User: I have a 117-residue nanobody and want to learn what makes it a better binder for its target, an AlpA family transcriptional regulator from the Terrabacteria group. The target chain may be only one domain of the protein.
Target sequence: MTTSALRPALTAVDIGERLSLNRTSVYRLFSRKNHPLPHVRTGDTGVRVQADTFERWLREEEQMSVGATTSRRRA
Starting nanobody sequence: QVQLQESGGGLVEAGGSLRLSCLGSGLTSSFFFVGWFRQAPGKEREFVASINLVKGSTNYADSVKGRFTISRDNAKNTVYLQMSSLKPEDTAVYYCAGNDFDGRRVWGQGTQVTVSS

Predicted starting complex, target first:
């Protein structure tokens, strides 16, 4: 069964290629407690991540790595 | 367990240059981002620069753009911060940090940079 979405989405394989990670490491990103990579399941074993979701998650990973901004973090 | 270790700090005159190093065993295979941060006396720790170890893209705080360059050497598991045109306000303890695959923040111990006028 093909996906019902008409837009391309990233599979676990696609994520691994982009991040230079094996499948086990990609699944750890889906299931980790701190800032998991958002995903939807497709059937029993499939996983999909929208490309813009993935890019936003990477940006958030960078933001979390860089700590608070200098001016507005404590509101 | 990956640990980060900074080196290269010291005393330098205003206008001078220093290169900081952040070494970690398996650094390029353990982190997506590595960043440099600094904390001056009486101030909060602030972001300086970061590098995306997958894509190679960089990001800089406005206060250091054009003067500092972050780079990496994958073969040496090292991230560098080249600091040029240093000013007294760049005086701080500099830290490198990244998030590991479990999302935990890992910090180095810090290296002191002192810029005299």
């Amino acid at each position: 069964m093909t996906t019902s979405a008409l837009r391309p989405a990233l599979t676990a394989v696609d994520i691994g290629e982009r991040l230079s990670l094996n499948r086990t490491s990609v699944y750890r990103l889906f299931s980790r407690k701190n800032h998991p990579l958002p995903h939807v399941r497709t059937g029993d074993t499939g996983v999909r991540v929208q490309a813009d979701t993935f890019e936003r998650w990477l940006r958030e990973e960078e933001q979390m790595s860089v700590g608070a901004t200098t001016s507005r973090r404590r509101a | 367990q990956v640990q980060l270790q900074e080196s290269g700090g010291g005393l330098v005159e205003a206008g001078g240059s220093l290169r900081l190093s952040c070494l970690g065993s398996g650094l390029t295979s353990s982190f997506f981002f590595v960043g440099w941060f600094r904390q001056a006396p009486g101030k909060e720790r602030e972001f300086v620069a970061s590098i995306n170890l997958v894509k190679g893209s960089t990001n800089y705080a406005d206060s250091v753009k054009g003067r500092f360059t972050i780079s990496r050497d994958n073969a040496k598991n090292t991230v560098y911060l080249q600091m040029s045109s240093l000013k007294p306000e760049d005086t701080a303890v500099y830290y490198c940090a990244g998030n590991d695959f479990d999302g935990r923040r890992v910090w180095g111990q810090g290296t002191q940079v002192t810029v005299s006028s």
Which part of the target is in play, and how firm is the evidence?

Reply: The site combines helices and loops on the target. Its helices offer R18, L19, S25, R28, L29, W57, L58, E61, E62 and Q63, and its loops offer S20, L21, R32, K33, N34, M64, G67, T69 and S71. That is a greasy patch of leucines and a tryptophan, with basic residues on one side of the chemistry and acidic E61 and E62 on the other. No binder here has been made or tested; structures and binding effects alike are computed. Residues are numbered sequentially along each chain, not by an antibody scheme. The starting nanobody is the first template, and the model does not place it reliably on the target, so early comparisons come with little structural detail.

User: Then take a double edit first, F33->E/R105->S. The binder's F33 is in CDR1 and its R105 in CDR3. What happens when one becomes acidic and the other loses its charge?

Reply: The design ranks worse, so the template stays as it is. Neither the old nor the new residues have a dependable pose, so no contact can be blamed. E33 swaps a large aromatic for a negative charge, and S105 gives up a long basic side chain; either loss could matter. Because the edits arrive together, the result can't be assigned to one of them.

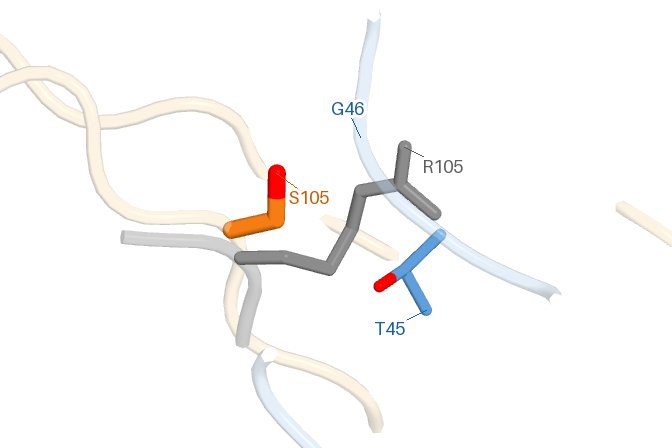
Close-up of R105->S, with the old side chain in gray, the new one in orange and target residues T45 and G46 in blue, the old binder being laid onto the new pose. In every panel, a dashed line is a polar contact in that particular model; a bond that most other predictions lack is treated as absent in the text.

User: What about position 33 by itself, with F33->G? That removes the CDR1 side chain altogether.

Reply: This edit is predicted to impair binding, and F33 stays in the template. Again there is no reliable pose before or after, so the contacts don't explain the drop. A plausible inference is that glycine gives up too much: it has no side chain to bury, and it makes a loop more flexible.

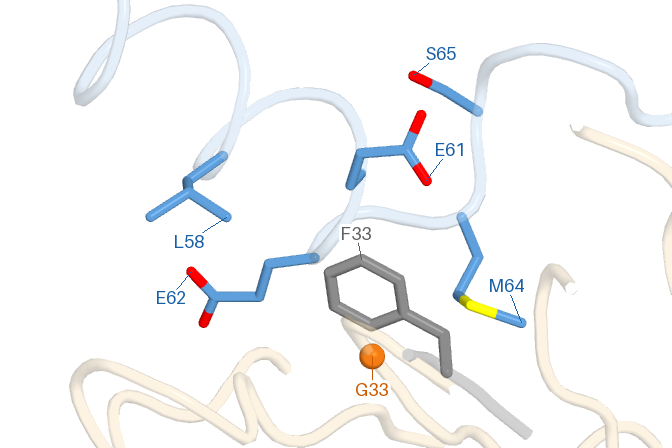
Close-up of F33->G, with target residues L58, E61, E62, M64 and S65.

User: Next door in CDR1 is the binder's F32. Does F32->Q, a polar side chain in place of an aromatic one, do any better or worse?

Reply: Predicted affinity falls, and the template is unchanged. The model still gives no trustworthy placement for either residue, so this is a ranking without a contact map. Glutamine is polar where phenylalanine is greasy, which would be a poor trade if this residue faces the target's leucines; that remains an inference.

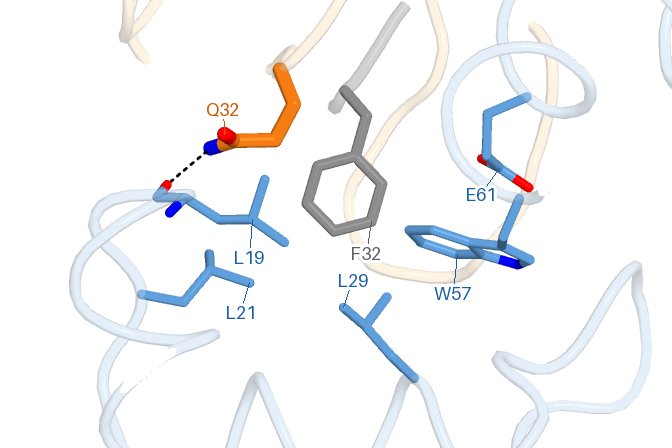
Close-up of F32->Q, with target residues L19, L21, L29, W57 and E61.

User: Moving to CDR3, how does R104->S fare? It removes a positive charge from the binder.

Reply: Predicted binding is essentially unchanged, and the edit is not carried forward. With no settled pose on either side, the contacts can't say why. The simplest reading is that the charge at 104 contributes little, at least in this background.

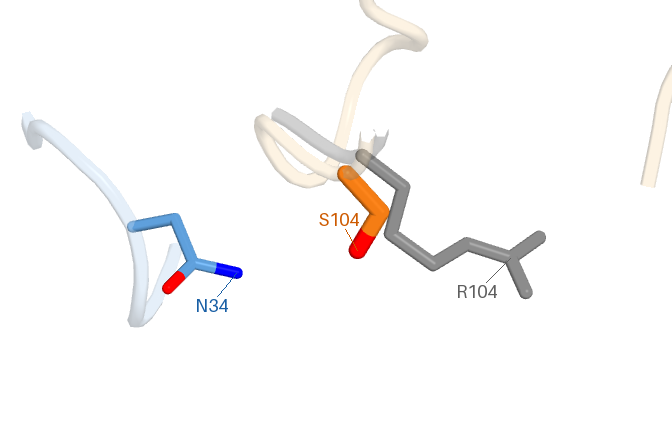
Close-up of R104->S, with target residue N34.

User: Consider another pair, F33->A/V54->H. It shrinks the CDR1 residue and puts an aromatic, partly polar ring in CDR2. What does the prediction say?

Reply: The design ranks better and becomes the new template, carrying both A33 and H54. The nanobody now has a usable pose. In it, A33 makes only slight contact with the target's M64, while H54 lies against the target's L21. Histidine's ring offers more surface than valine, which may help cover that leucine. The two edits came together, so the gain belongs to the pair for now.

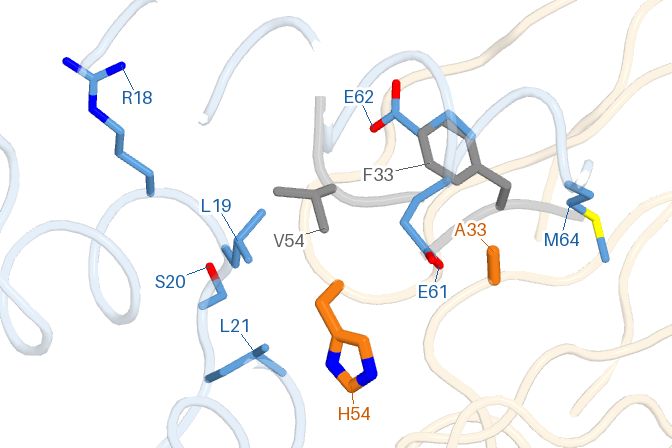
Close-up of F33->A/V54->H, with target residues R18, L19, S20, L21, E61, E62 and M64.

User: From that template, what does A33->W/H54->V do? It places a very large side chain at 33 and returns 54 to valine.

Reply: It ranks far worse, so A33 and H54 stay. The template's light touch on M64 and its H54 contact with L21 are both gone, because the model no longer finds a reliable pose. Tryptophan may be too bulky for position 33, but this design also loses the histidine, so the blame can't yet be divided.

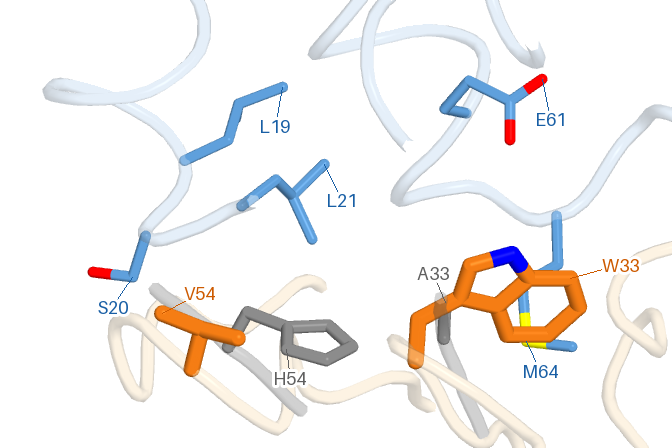
Close-up of A33->W/H54->V, with target residues L19, S20, L21, E61 and M64, the variant being laid onto the earlier design's pose.

User: Then separate them. With A33 kept, what is the effect of H54->V alone?

Reply: Predicted binding is reduced, and H54 remains in the template. V54 rests against the target's L19, whereas H54 covered L21, and the binder's F101 in CDR3 also loses its packing on the target's R28. Valine is greasy but small, so it probably covers less of this surface. This isolates a benefit from H54 when A33 is present. The drop is also milder than that of the double edit, which suggests W33 did harm of its own.

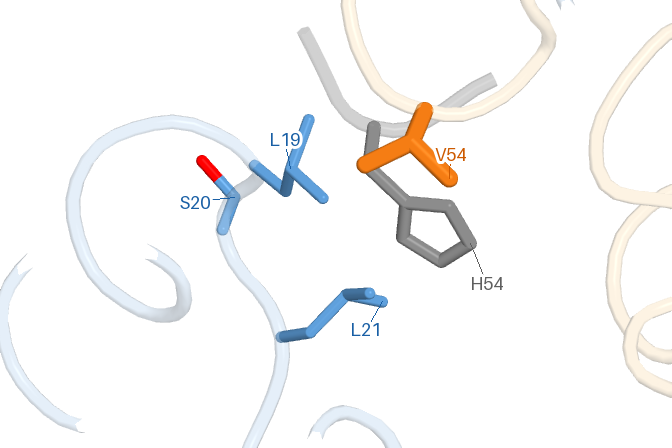
Close-up of H54->V, with target residues L19, S20 and L21.

User: You mention F101. What does F101->Y do there, adding a hydroxyl to the same kind of ring?

Reply: The design ranks worse, and F101 is kept. In the template, F101 packs against the target's L21, S25, R28 and L29, and its backbone hydrogen-bonds to R32. Y101 keeps the backbone bond and the packing on L21 and R28, but loses S25 and L29. The likely reason is that the polar hydroxyl sits less comfortably in a mostly greasy pocket.

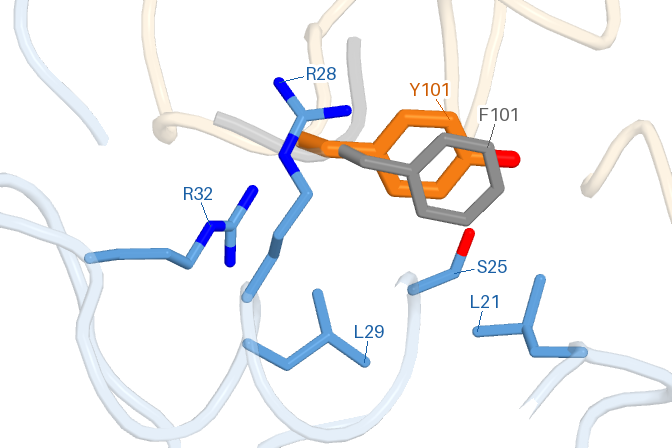
Close-up of F101->Y, with target residues L21, S25, R28, L29 and R32.

User: The target has R28 right there. Could F101->D exploit that positive charge?

Reply: This edit is predicted to impair binding severely, and the template keeps F101. The phenylalanine's packing on L21, S25, R28 and L29 has no replacement, as the model finds no dependable pose for D101. Opposite charge alone apparently doesn't make up for a lost aromatic ring; aspartate is small and costly to bury beside leucines.

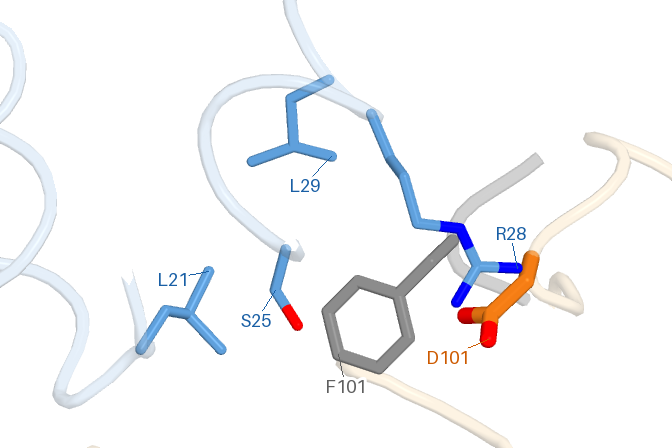
Close-up of F101->D, with target residues L21, S25, R28 and L29, the variant being laid onto the earlier design's pose.

User: Back in CDR2, what about N59->T? The binder's N59 sits near the target's E62 and Q63.

Reply: It ranks better, and T59 joins A33 and H54 in the template. N59 made only marginal contact with E62 and Q63; T59 packs properly on Q63. Threonine carries a methyl group that asparagine lacks, which may suit packing against the glutamine's side chain.

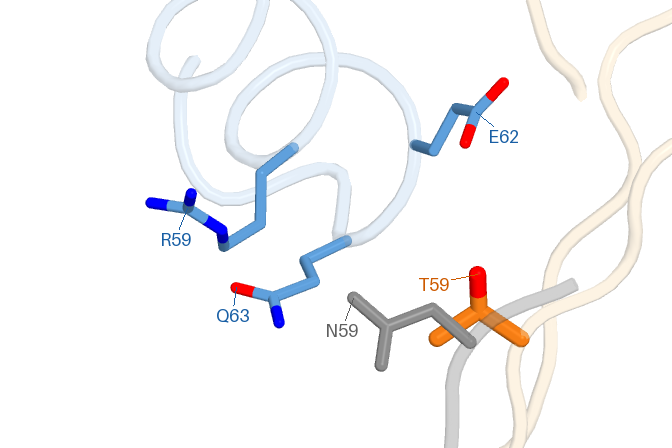
Close-up of N59->T, with target residues R59, E62 and Q63.

User: In CDR3, how does D102->E compare? The charge is the same and the side chain is one carbon longer.

Reply: Predicted binding is improved, and E102 is carried forward. The listed contact doesn't change: both D102 and E102 form a salt bridge with the target's R28. The contacts therefore don't explain the gain. The longer side chain might reach the arginine with less strain, but that is only a guess.

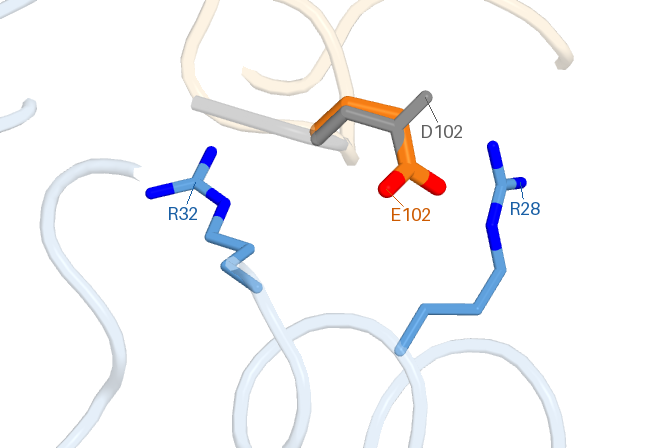
Close-up of D102->E, with target residues R28 and R32.

User: Position 101 again, this time F101->L. Leucine is greasy, like its surroundings. Is that enough?

Reply: It isn't: the design ranks far worse, and F101 stays. L101 keeps the backbone hydrogen bond to the target's R32 but none of the side-chain packing on L21, S25, R28 and L29. The effects spread, too. The binder's N52 no longer packs on E62, T59 comes off Q63, and N99 loses its hydrogen bond to the backbone of V66. It seems the pocket needs a flat aromatic ring, not simply a greasy side chain.

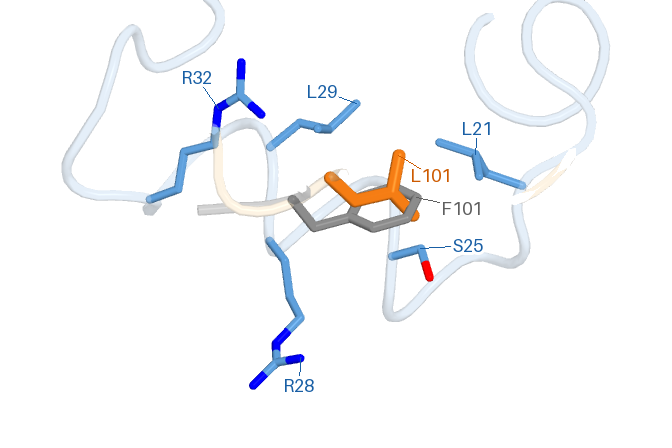
Close-up of F101->L, with target residues L21, S25, R28, L29 and R32.

User: The template has changed since tyrosine was tried. Does F101->Y look different with T59 and E102 in place?

Reply: Predicted affinity falls steeply, a bigger drop than before, and F101 is retained. Y101 still packs on L21 and R28 and keeps its backbone bond to R32, but S25 and L29 are lost again. This time the binder's F32 also lets go of the target's L29. The same inference holds, that a hydroxyl is unwelcome here, and the neighboring CDR1 contact now suffers as well.

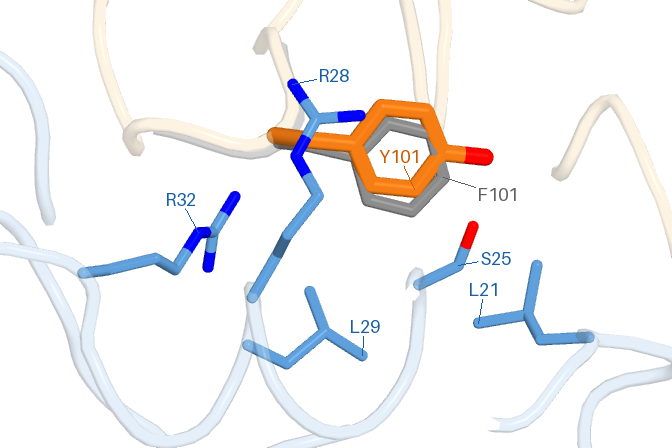
Close-up of F101->Y in the template with T59 and E102, with target residues L21, S25, R28, L29 and R32.

User: What about K55->R in CDR2? Both side chains are positively charged.

Reply: The edit is expected to enhance affinity, and R55 enters the template. K55 only grazed the target's R18, L19, L58 and E62. R55 packs on L19 and L58 and forms a salt bridge with E62. Arginine's broad, flat charged group can plausibly rest on greasy neighbors while pairing with an acid, something lysine's narrower end does less well.

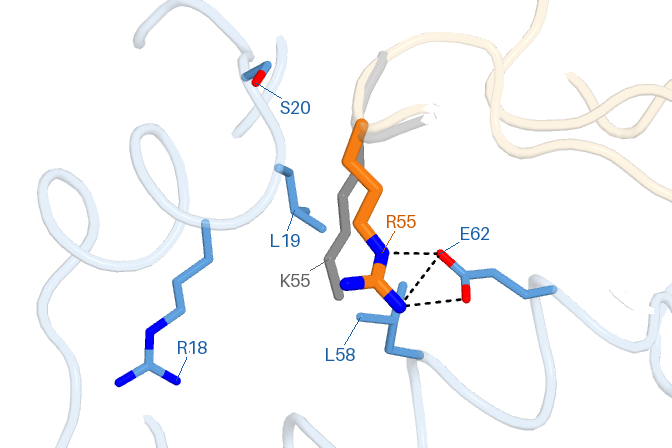
Close-up of K55->R, with target residues R18, L19, S20, L58 and E62.

User: Now there is a clear pose around CDR1. What does F32->I do, exchanging one greasy side chain for another?

Reply: The design ranks far worse, so F32 stays. F32 lies across the target's L19, L21, L29, W57, L58 and E61; I32 holds only W57 and E61. H54 picks up L19, but R55 loses it, T59 leaves Q63, and the binder's R105 leaves G67. Isoleucine is smaller and has no ring, so it probably can't span this wide patch. Glutamine also ranked worse here, although without a pose to explain it.

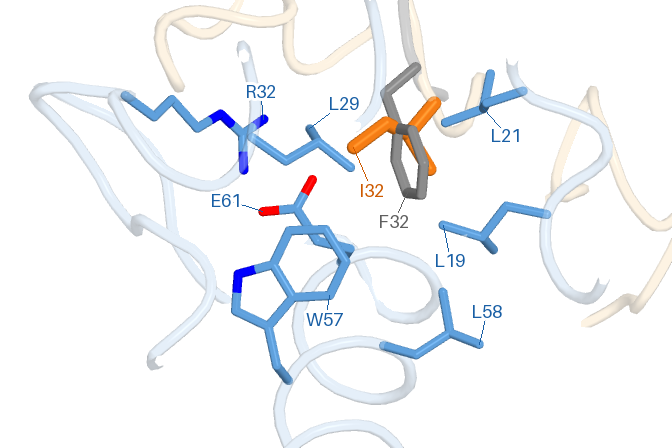
Close-up of F32->I, with target residues L19, L21, L29, R32, W57, L58 and E61.

User: And N52->D in CDR2? The two side chains are almost the same size, but aspartate is negatively charged.

Reply: It is predicted to reduce affinity sharply, and N52 remains. N52 both hydrogen-bonds to the target's E62 and packs on it. D52 has no steady contact with the target, and R105 again loses G67. The likely cause is charge: an acid facing another acid is repelled, where the neutral amide is accepted.

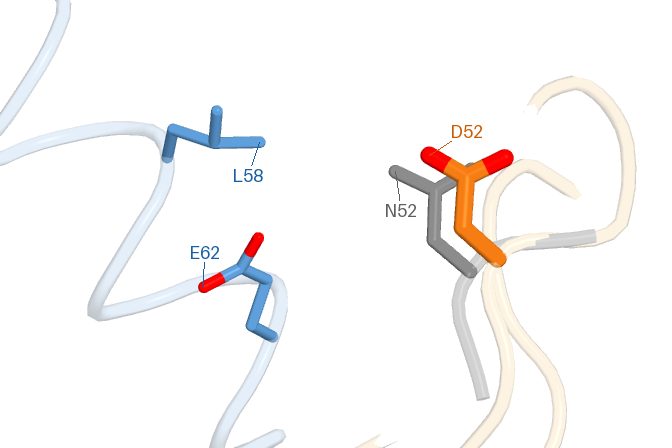
Close-up of N52->D, with target residues L58 and E62.

User: With R55 now in the template, does F101->Y become tolerable?

Reply: No, it ranks far worse once more, and F101 is kept. In this template F101 packs on L21, R28 and L29; Y101 packs on R28 alone, though the backbone bond to R32 survives. F32 also loses L29 again. Tyrosine's extra polar group has now been unfavorable in three backgrounds, which makes the inference steadier, though still a computed one.

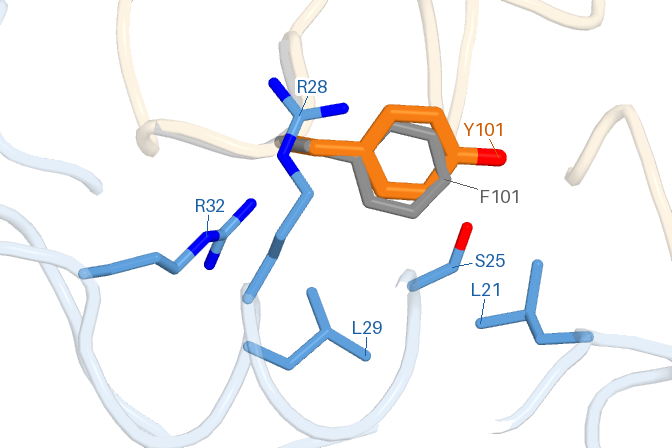
Close-up of F101->Y in the template with R55, with target residues L21, S25, R28, L29 and R32.

User: So which design comes out on top, and what holds it in place?

Reply: The best is the template with F33->A/V54->H/K55->R/N59->T/D102->E, which ranks far better than the start and has a confident predicted interface.
Best nanobody sequence: QVQLQESGGGLVEAGGSLRLSCLGSGLTSSFFAVGWFRQAPGKEREFVASINLHRGSTTYADSVKGRFTISRDNAKNTVYLQMSSLKPEDTAVYYCAGNDFEGRRVWGQGTQVTVSS

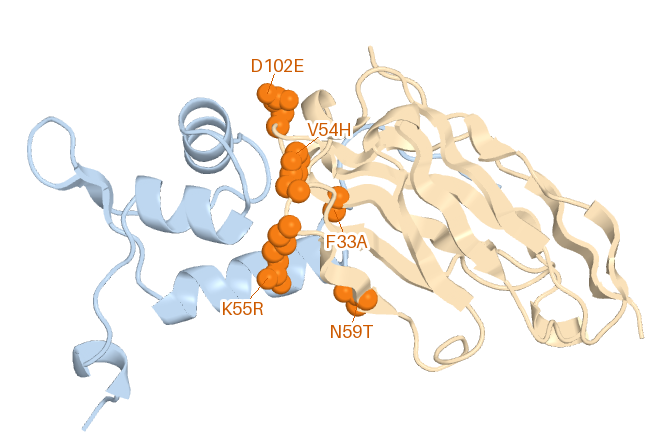
The whole complex, with the target in pale blue, the binder in pale orange and the side chains that differ from the start as orange spheres.

User: What does this target want from a binder, then?

Reply: The predictions favor two aromatic anchors. Position 101 wants phenylalanine: tyrosine, leucine and aspartate all rank worse, so keep the ring and avoid adding polarity or charge. Position 32 also wants phenylalanine, which spreads over the leucines and W57; isoleucine and glutamine both fall short.

Around these anchors, charge should be matched to the target. Arginine at 55 suits E62 and the leucines beside it, and an acid at 102 suits R28, with glutamate ranking above aspartate for reasons the contacts don't show. Position 52 wants neutral asparagine, since an acid there faces E62.

Smaller contacts fill in the rest. Histidine at 54 covers L21 better than valine does, and threonine at 59 suits Q63 better than asparagine. In the best design, S50 and S57 also hydrogen-bond to E62, S50 through that residue's backbone, while R105 bonds to the backbone of M64; S50 and S57 were never varied, and R105 only as part of a pair.

Position 33 is less certain. Alanine works alongside H54 but was never tested alone, glycine ranks below the original phenylalanine, and glutamate and tryptophan appear only in losing pairs. Position 104 seemed indifferent to losing its charge, but only before there was a reliable pose. The predictions favor protecting the two phenylalanines first, then tuning the charged and polar contacts around them.